Q: The target is 2-dehydro-3-deoxy-6-phosphogalactonate aldolase from Caulobacterales, possibly just one domain of it: MPNTTPKATPPIVAILRGVKHDEILDIAAALVEAGIEAIEVPLNSPDPLVTIGKLCAAFGDQVLCGAGTVLSPEAVDQVAGVGGKLIVTPNTDAAVISHAVGLGLTVMPGFATPSEAFVAVKAGARALKLYPAGTYGFGHIKAVRDVLPKDIAVYAVGGVGAANLKPWIEAGVAGIGVGGELYRPGYTAEEVGQRARTLVAAWAEQTAR

The starting design is a 72-residue minibinder: SYEEEERILDSTARQLAALRERYPDNKTAQREIKVQLKIVKNARKIENPKIRRMRVDLLQFLFRRLKEALAQ

This is the structural model for those sequences.
């Protein structure tokens, strides 16, 4: 009866920066069919709350859905108000993090330094994202993980895709966030689906060892 | 208020059902109607008043856009 076991945040978070509300259902269907289990729409996308509301209504029972670029407690409320369950931030803002945790939402705040990571953990985050990961590198993740509590998950976001997973996995990431490799404005649902299948297969192969 | 929100949810659901029957071959509209009916169903279950109001506001916005799209 492990219903009380903490749920792991899915290992691949799809980042749909710039997606429009009239394409979200097709794009998300392709992602879900490919095996993606977490989807966020950055709030600097067009009509983001409408898009997130449609996404969550259609797919929230199947996958973890919500928003990225969530920069205030008010924005957290807006995302929750349209049915979002995932809050991703580019930065470390304790007020945003603690507010999202208090509403029972899944939160993945950004950090770059150990001090920022500890601020996020103290505010209640259990999964953090190194952003931009490509800029800071694999060694930085290893070093930060050496000092974090073992139960804190670290995700790599920024410059990560199917072609470069191995060193991130070896650095001990719990997962990744992927934007432009999966989705850019103008990609069709078919192209998104192909890219997502490649990524999911690469992740599964390289973590199965 | 809760009562006002229930009236909105009920009226919107009835109108969505009518649009579903009126436009049976419009696949884009059918999928949008299905999503909005699910929003109605989920909104009725929400106990938190602030979240429920926001969900009803989302529905009203989406329904207005659907009607505009169907009117061309």
């Amino acid at each position: 009866m492990p219903n009380t076991t903490p749920k792991a945040t899915p290992p691949i978070v799809a980042i749909l920066r710039g997606v429009k509300h009239d394409e979200i259902l097709d794009i998300a269907a392709a992602l879900v069919e490919a095996g993606i289990e977490a989807i966020e729409v950055p709030l600097n996308s067009p009509d983001p709350l409408v898009t997130i509301g449609k996404l969550c209504a259609a797919f929230g029972d199947q996958v973890l859905c919500g928003a990225g670029t969530v920069l205030s407690p008010e924005a957290v409320d807006q995302v929750a108000g349209v049915g979002g369950k995932l809050i991703v931030t580019p930065n470390t803002d304790a007020a945003v993090i603690s507010h999202a945790v208090g509403l029972g939402l899944t939160v993945m705040p950004g950090f770059a330094t150990p001090s920022e990571a500890f601020v996020a953990v103290k505010a209640g985050a259990r999964a953090l994202k190194l952003y931009p990961a490509g800029t800071y590198g694999f060694g930085h993740i290893k070093a930060v993980r050496d000092v974090l509590p073992k139960d804190i998950a670290v995700y790599a976001v920024g410059g990560v895709g199917a072609a470069n997973l191995k060193p991130w996995i070896e650095a001990g990431v719990a997962g990744i966030g992927v934007g432009g490799e999966l989705y850019r404005p103008g990609y069709t649902a078919e192209e998104v689906g192909q890219r997502a299948r490649t990524l999911v297969a690469a992740w599964a192969e390289q973590t199965a060892r | 208020s809760y009562e006002e929100e229930e009236r909105i949810l009920d009226s919107t659901a009835r109108q969505l059902a009518a649009l579903r029957e009126r436009y049976p071959d419009n696949k884009t509209a059918q999928r949008e109607i299905k999503v909005q009916l699910k929003i109605v169903k989920n909104a009725r279950k929400i106990e938190n008043p602030k979240i429920r109001r926001m969900r009803v506001d989302l529905l009203q916005f989406l329904f207005r856009r659907l009607k505009e799209a169907l009117a061309q």

Where do they meet?

A: Binder helix 2 lies against target L25, D26, K54, A57 and D61. Helix 3 covers target V50, G53, K54 and the stretch from D77 to V82, and reaches H21 in a loop. Every structure and binding verdict here comes from a computed interface, not a measurement.

Q: Take M54K in the binder. Is it a stronger or weaker binder than the starting design?

A: Weaker, by prediction. M54, on helix 3, rests against target Q78 and G81, while lysine keeps only G81. A charged tip probably suits this surface less than methionine's nonpolar one.

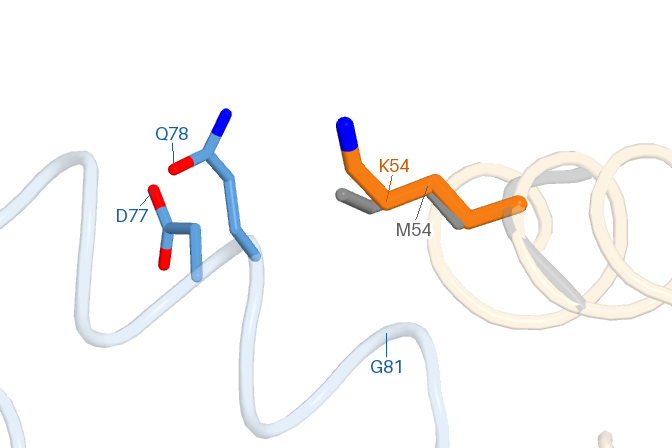
M54K near target D77, Q78 and G81, with the old side chain gray, the new one orange and target residues blue. The close-ups each come from a single predicted structure, whose polar contacts are dashed; a bond that most other predictions lack is treated as absent in the text.

Q: My colleague thinks E32W binds more poorly than the running best, still the starting design. Is that true?

A: Yes, it is predicted to be far worse. E32, on helix 2, forms a salt bridge with target K54. Tryptophan removes the charge and adds bulk, and the mutant has no reliable placement on the target, so its contacts cannot be read.

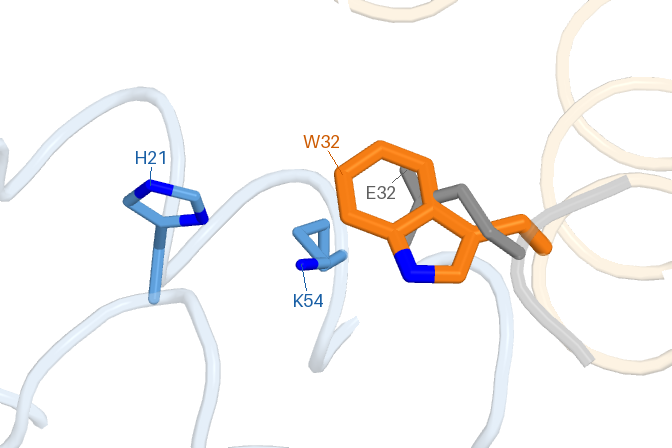
E32W with target H21 and K54.

Q: I only have budget for mutants that improve binding. Does F61K qualify?

A: It does; predicted binding goes up, and it becomes the running best. F61, on helix 3, leans on target V50, which lysine only grazes. The contacts don't explain the gain, though lysine may be more comfortable at a solvent-exposed edge.

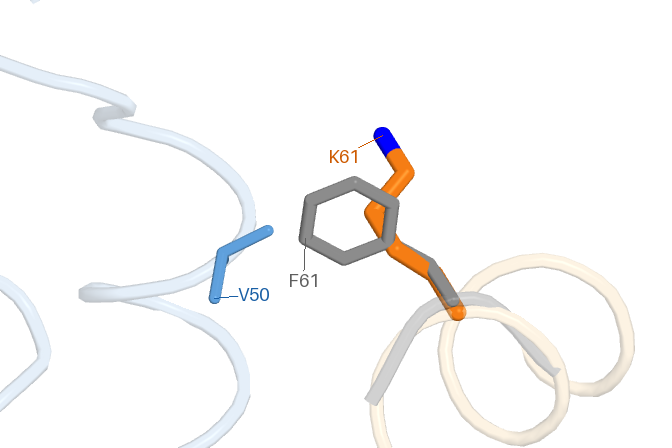
F61K beside target V50.

Q: Which describes R55H, stronger or weaker than the running best?

A: Weaker in the model. R55, on helix 3, hydrogen-bonds to the backbone of target A80 and G81 and lies against V82. Histidine keeps a G81 bond and the V82 contact but loses A80, as does binder I51. Binder K38 and L62 gain contacts, but the shorter side chain seems to cover this helix end less well.

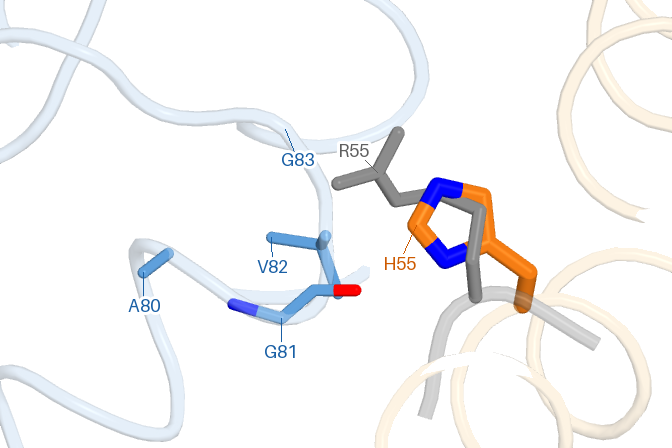
R55H with target A80, G81, V82 and G83.

Q: Is my colleague right that D10S weakens binding?

A: No, predicted binding is comparable. Neither residue at this helix 1 position makes lasting contact with the target. The running best is unchanged.

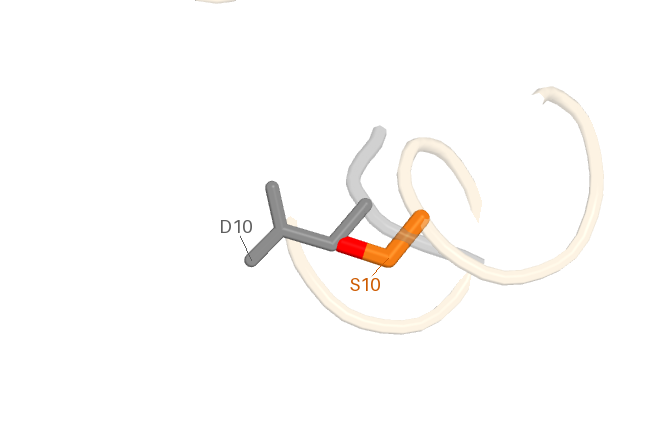
D10S, with no target residue close enough to draw.

Q: Does L58M earn a place in my budget?

A: It doesn't; computed binding goes down. L58, on helix 3, sits on a nonpolar patch formed by target V50, G53 and V82. Methionine loses V50, which binder L62 picks up, and binder M54 loses target Q78. A slender, flexible chain probably fills the patch less well.

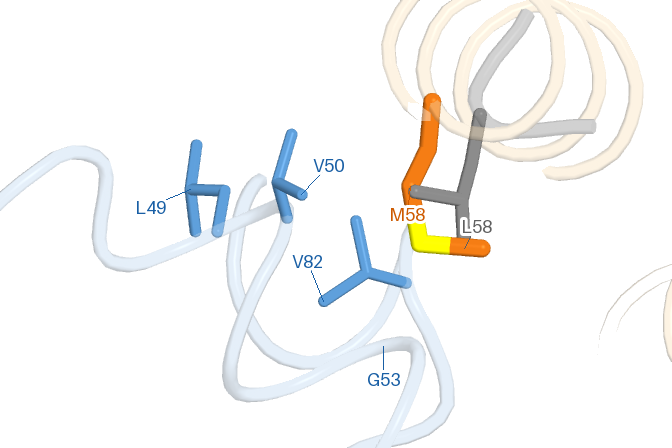
L58M with target L49, V50, G53 and V82.

Q: Is R31K stronger or weaker than the running best?

A: Neither; it is predicted to bind equivalently and is not kept. R31, on helix 2, touches target L25 and forms a salt bridge with D26. Lysine keeps only the bridge, suggesting that its packing on L25 is dispensable.

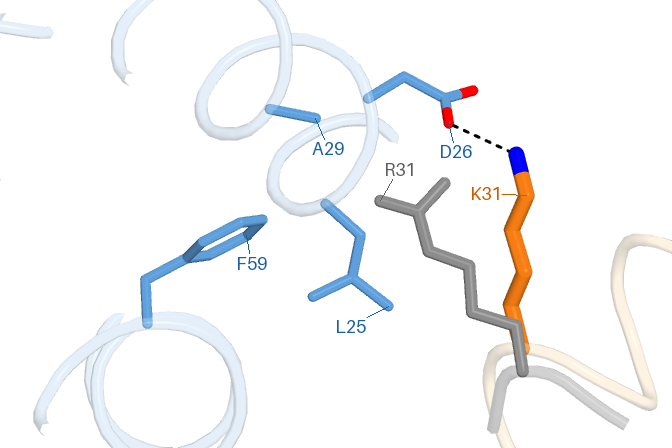
R31K near target L25 and D26.

Q: My colleague expects poorer binding from R22K. Do the predictions agree?

A: No, they show comparable binding, so R22 stays. The substitution preserves the charge on helix 1, and neither side chain steadily engages the target.

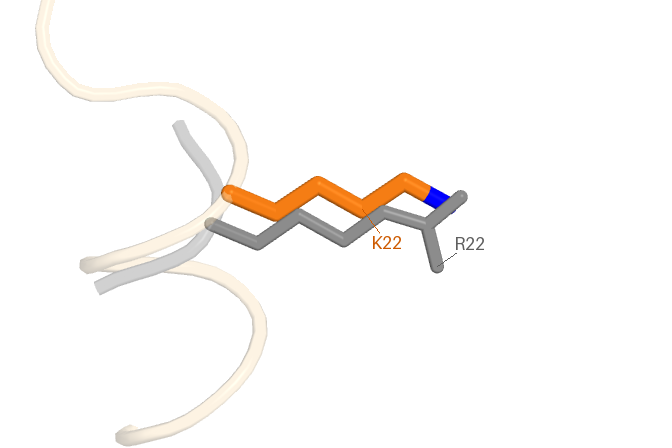
R22K, with no target residue within drawing range.

Q: Does V35F qualify as an improvement?

A: It doesn't; predicted binding falls sharply. V35, on helix 2, nestles against target L25. With phenylalanine, the model cannot settle on a bound arrangement. The ring may be too large for the space between the proteins.

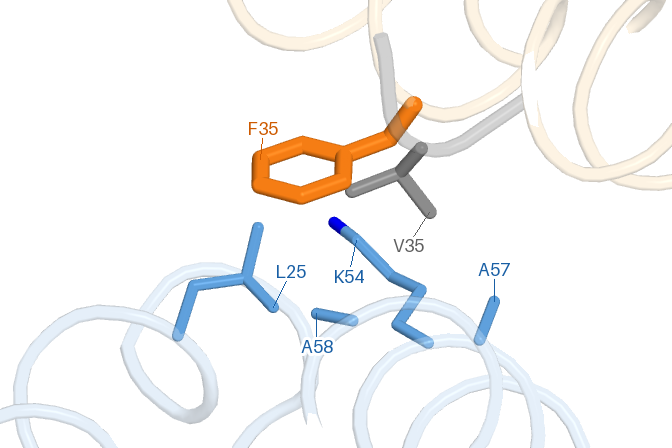
V35F with target L25, K54, A57 and A58.

Q: Which way does R55N go, stronger or weaker?

A: Much weaker, as computed. Asparagine keeps a hydrogen bond to the backbone of target G81 but loses arginine's bond to A80 and its packing on V82. Histidine retains that packing and suffers less, so covering V82 probably matters.

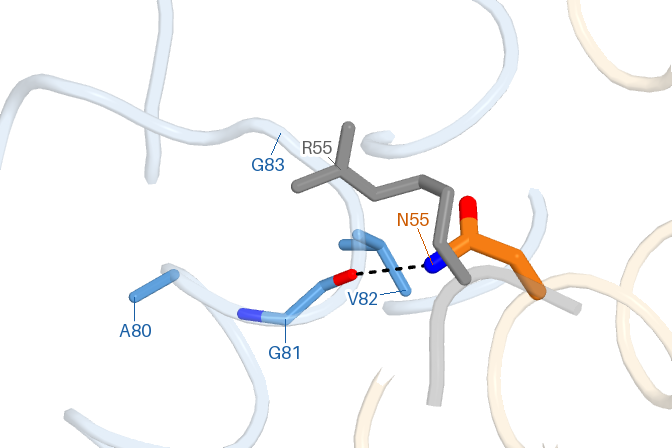
R55N with target A80, G81, V82 and G83.

Q: Does L58F bind more poorly, as my colleague thinks?

A: No, it is predicted to bind more strongly, making L58F/F61K the running best. Phenylalanine meets the same target residues as leucine: V50, G53 and V82. Glycine has no side chain, so G53 plausibly leaves room for a broad ring. Binder V35, K38 and R55 gain packing on target K54, A57 and G81, respectively, while binder L62 loses K54.

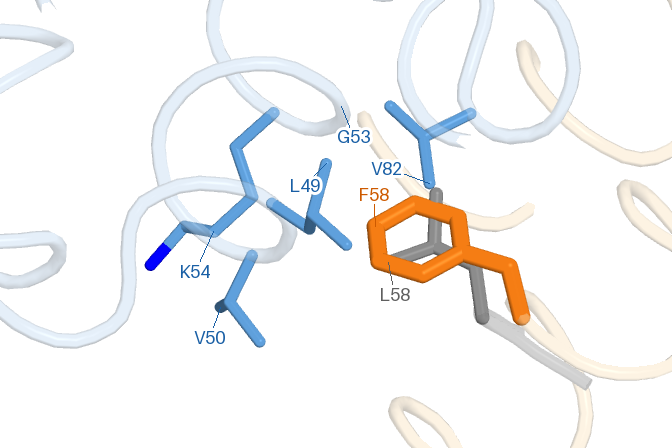
L58F with target L49, V50, G53, K54 and V82.

Q: On this running best, is E32W worth my budget?

A: No; predicted binding goes down. This time tryptophan has a definite position, against target H21 and K54. That packing apparently cannot replace glutamate's salt bridge with K54, a loss common to both backgrounds.

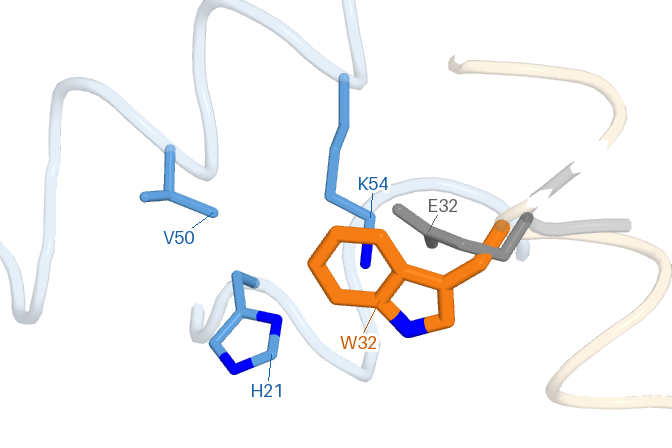
E32W with target H21, V50 and K54.

Q: Is V35A the stronger or the weaker binder?

A: Predicted to be far weaker. Valine now touches target L25 and K54, whereas alanine reaches only A57, and several other binder contacts rearrange. With both a smaller and a larger residue faring badly, this spot appears to need a closely matched size.

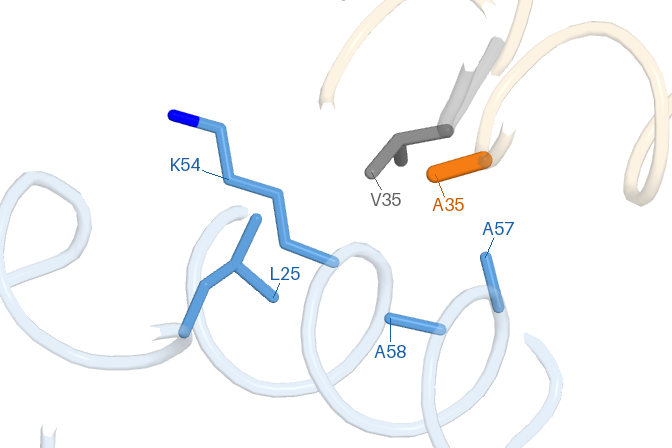
V35A with target L25, K54, A57 and A58.

Q: My colleague says R65N weakens binding. Is that so?

A: No, modelled binding is comparable, and R65 stays. This helix 3 arginine meets target H21 in the starting design but forms a salt bridge with D47 in the running best. Asparagine has no stable partner, so that peripheral bridge seems to add little.

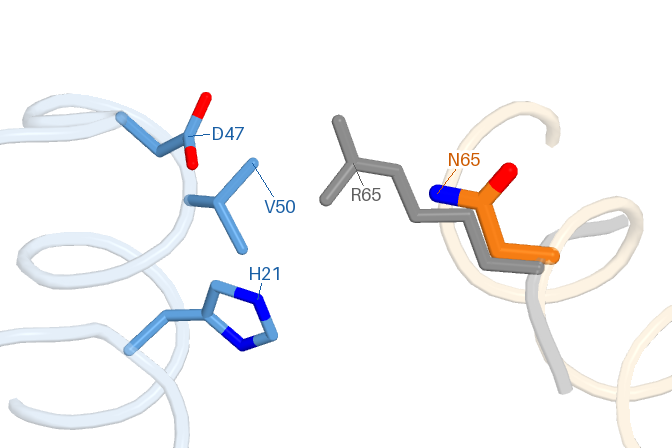
R65N with target H21, D47 and V50.

Q: Would F58E qualify for the budget?

A: It wouldn't; predicted binding drops steeply. Glutamate touches target L49 and V82 but gives up the ring's contacts with V50 and G53. Binder I51 and R55 also lose target A80. Burying a charge against nonpolar surface is probably costly.

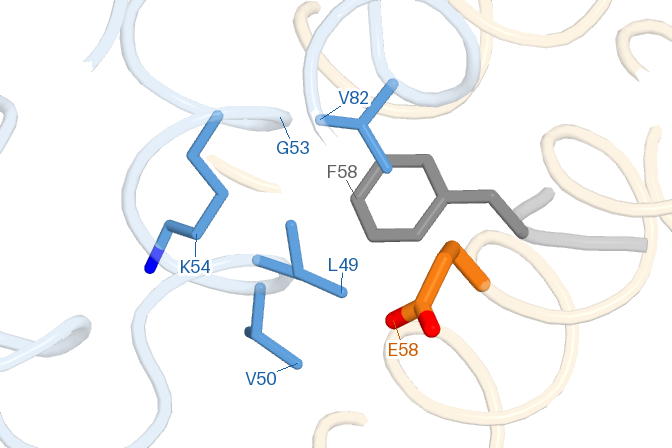
F58E with target L49, V50, G53, K54 and V82.

Q: Is R55Y stronger or weaker than the running best?

A: Neither; predicted binding is equivalent, so arginine stays. Tyrosine loses the hydrogen bond to target A80 but keeps the backbone-to-backbone bond with G81, covers G81 and V82, and adds G83. Broad packing seems able to stand in for arginine's side-chain bonds, which smaller histidine and asparagine fail to do on the earlier background.

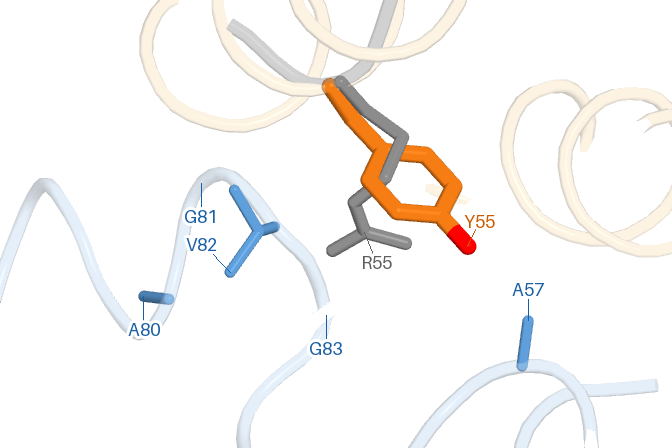
R55Y with target A80, G81, V82 and G83.

Q: Which design is best overall?

A: L58F/F61K, predicted to bind far better than the start, with a confidently modelled interface. Its sequence is: SYEEEERILDSTARQLAALRERYPDNKTAQREIKVQLKIVKNARKIENPKIRRMRVDFLQKLFRRLKEALAQ

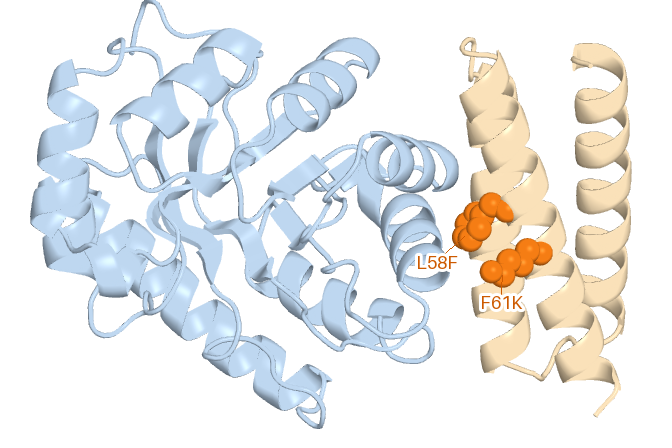
The final complex, target pale blue and binder pale orange, with the substituted side chains as orange spheres.

Q: What does this target want from a binder?

A: The predictions favor a nonpolar center with well-placed charges around it. At binder position 58, they prefer phenylalanine over target V50, G53 and V82. Position 35 suits a compact valine against target L25 and K54. Position 55 needs a large side chain, arginine or tyrosine, covering target G81 and V82. Methionine at 54 beside target Q78 and glutamate at 32 paired with target K54 are both worth keeping.

The edges look more forgiving. Lysine beats phenylalanine at binder position 61, either arginine or lysine at 31 can pair with target D26, and the substitutions at 10, 22 and 65 make little difference.

The predictions argue against glutamate or methionine at 58, lysine at 54, shorter polar residues at 55, tryptophan at 32, and either shrinking 35 to alanine or enlarging it to phenylalanine.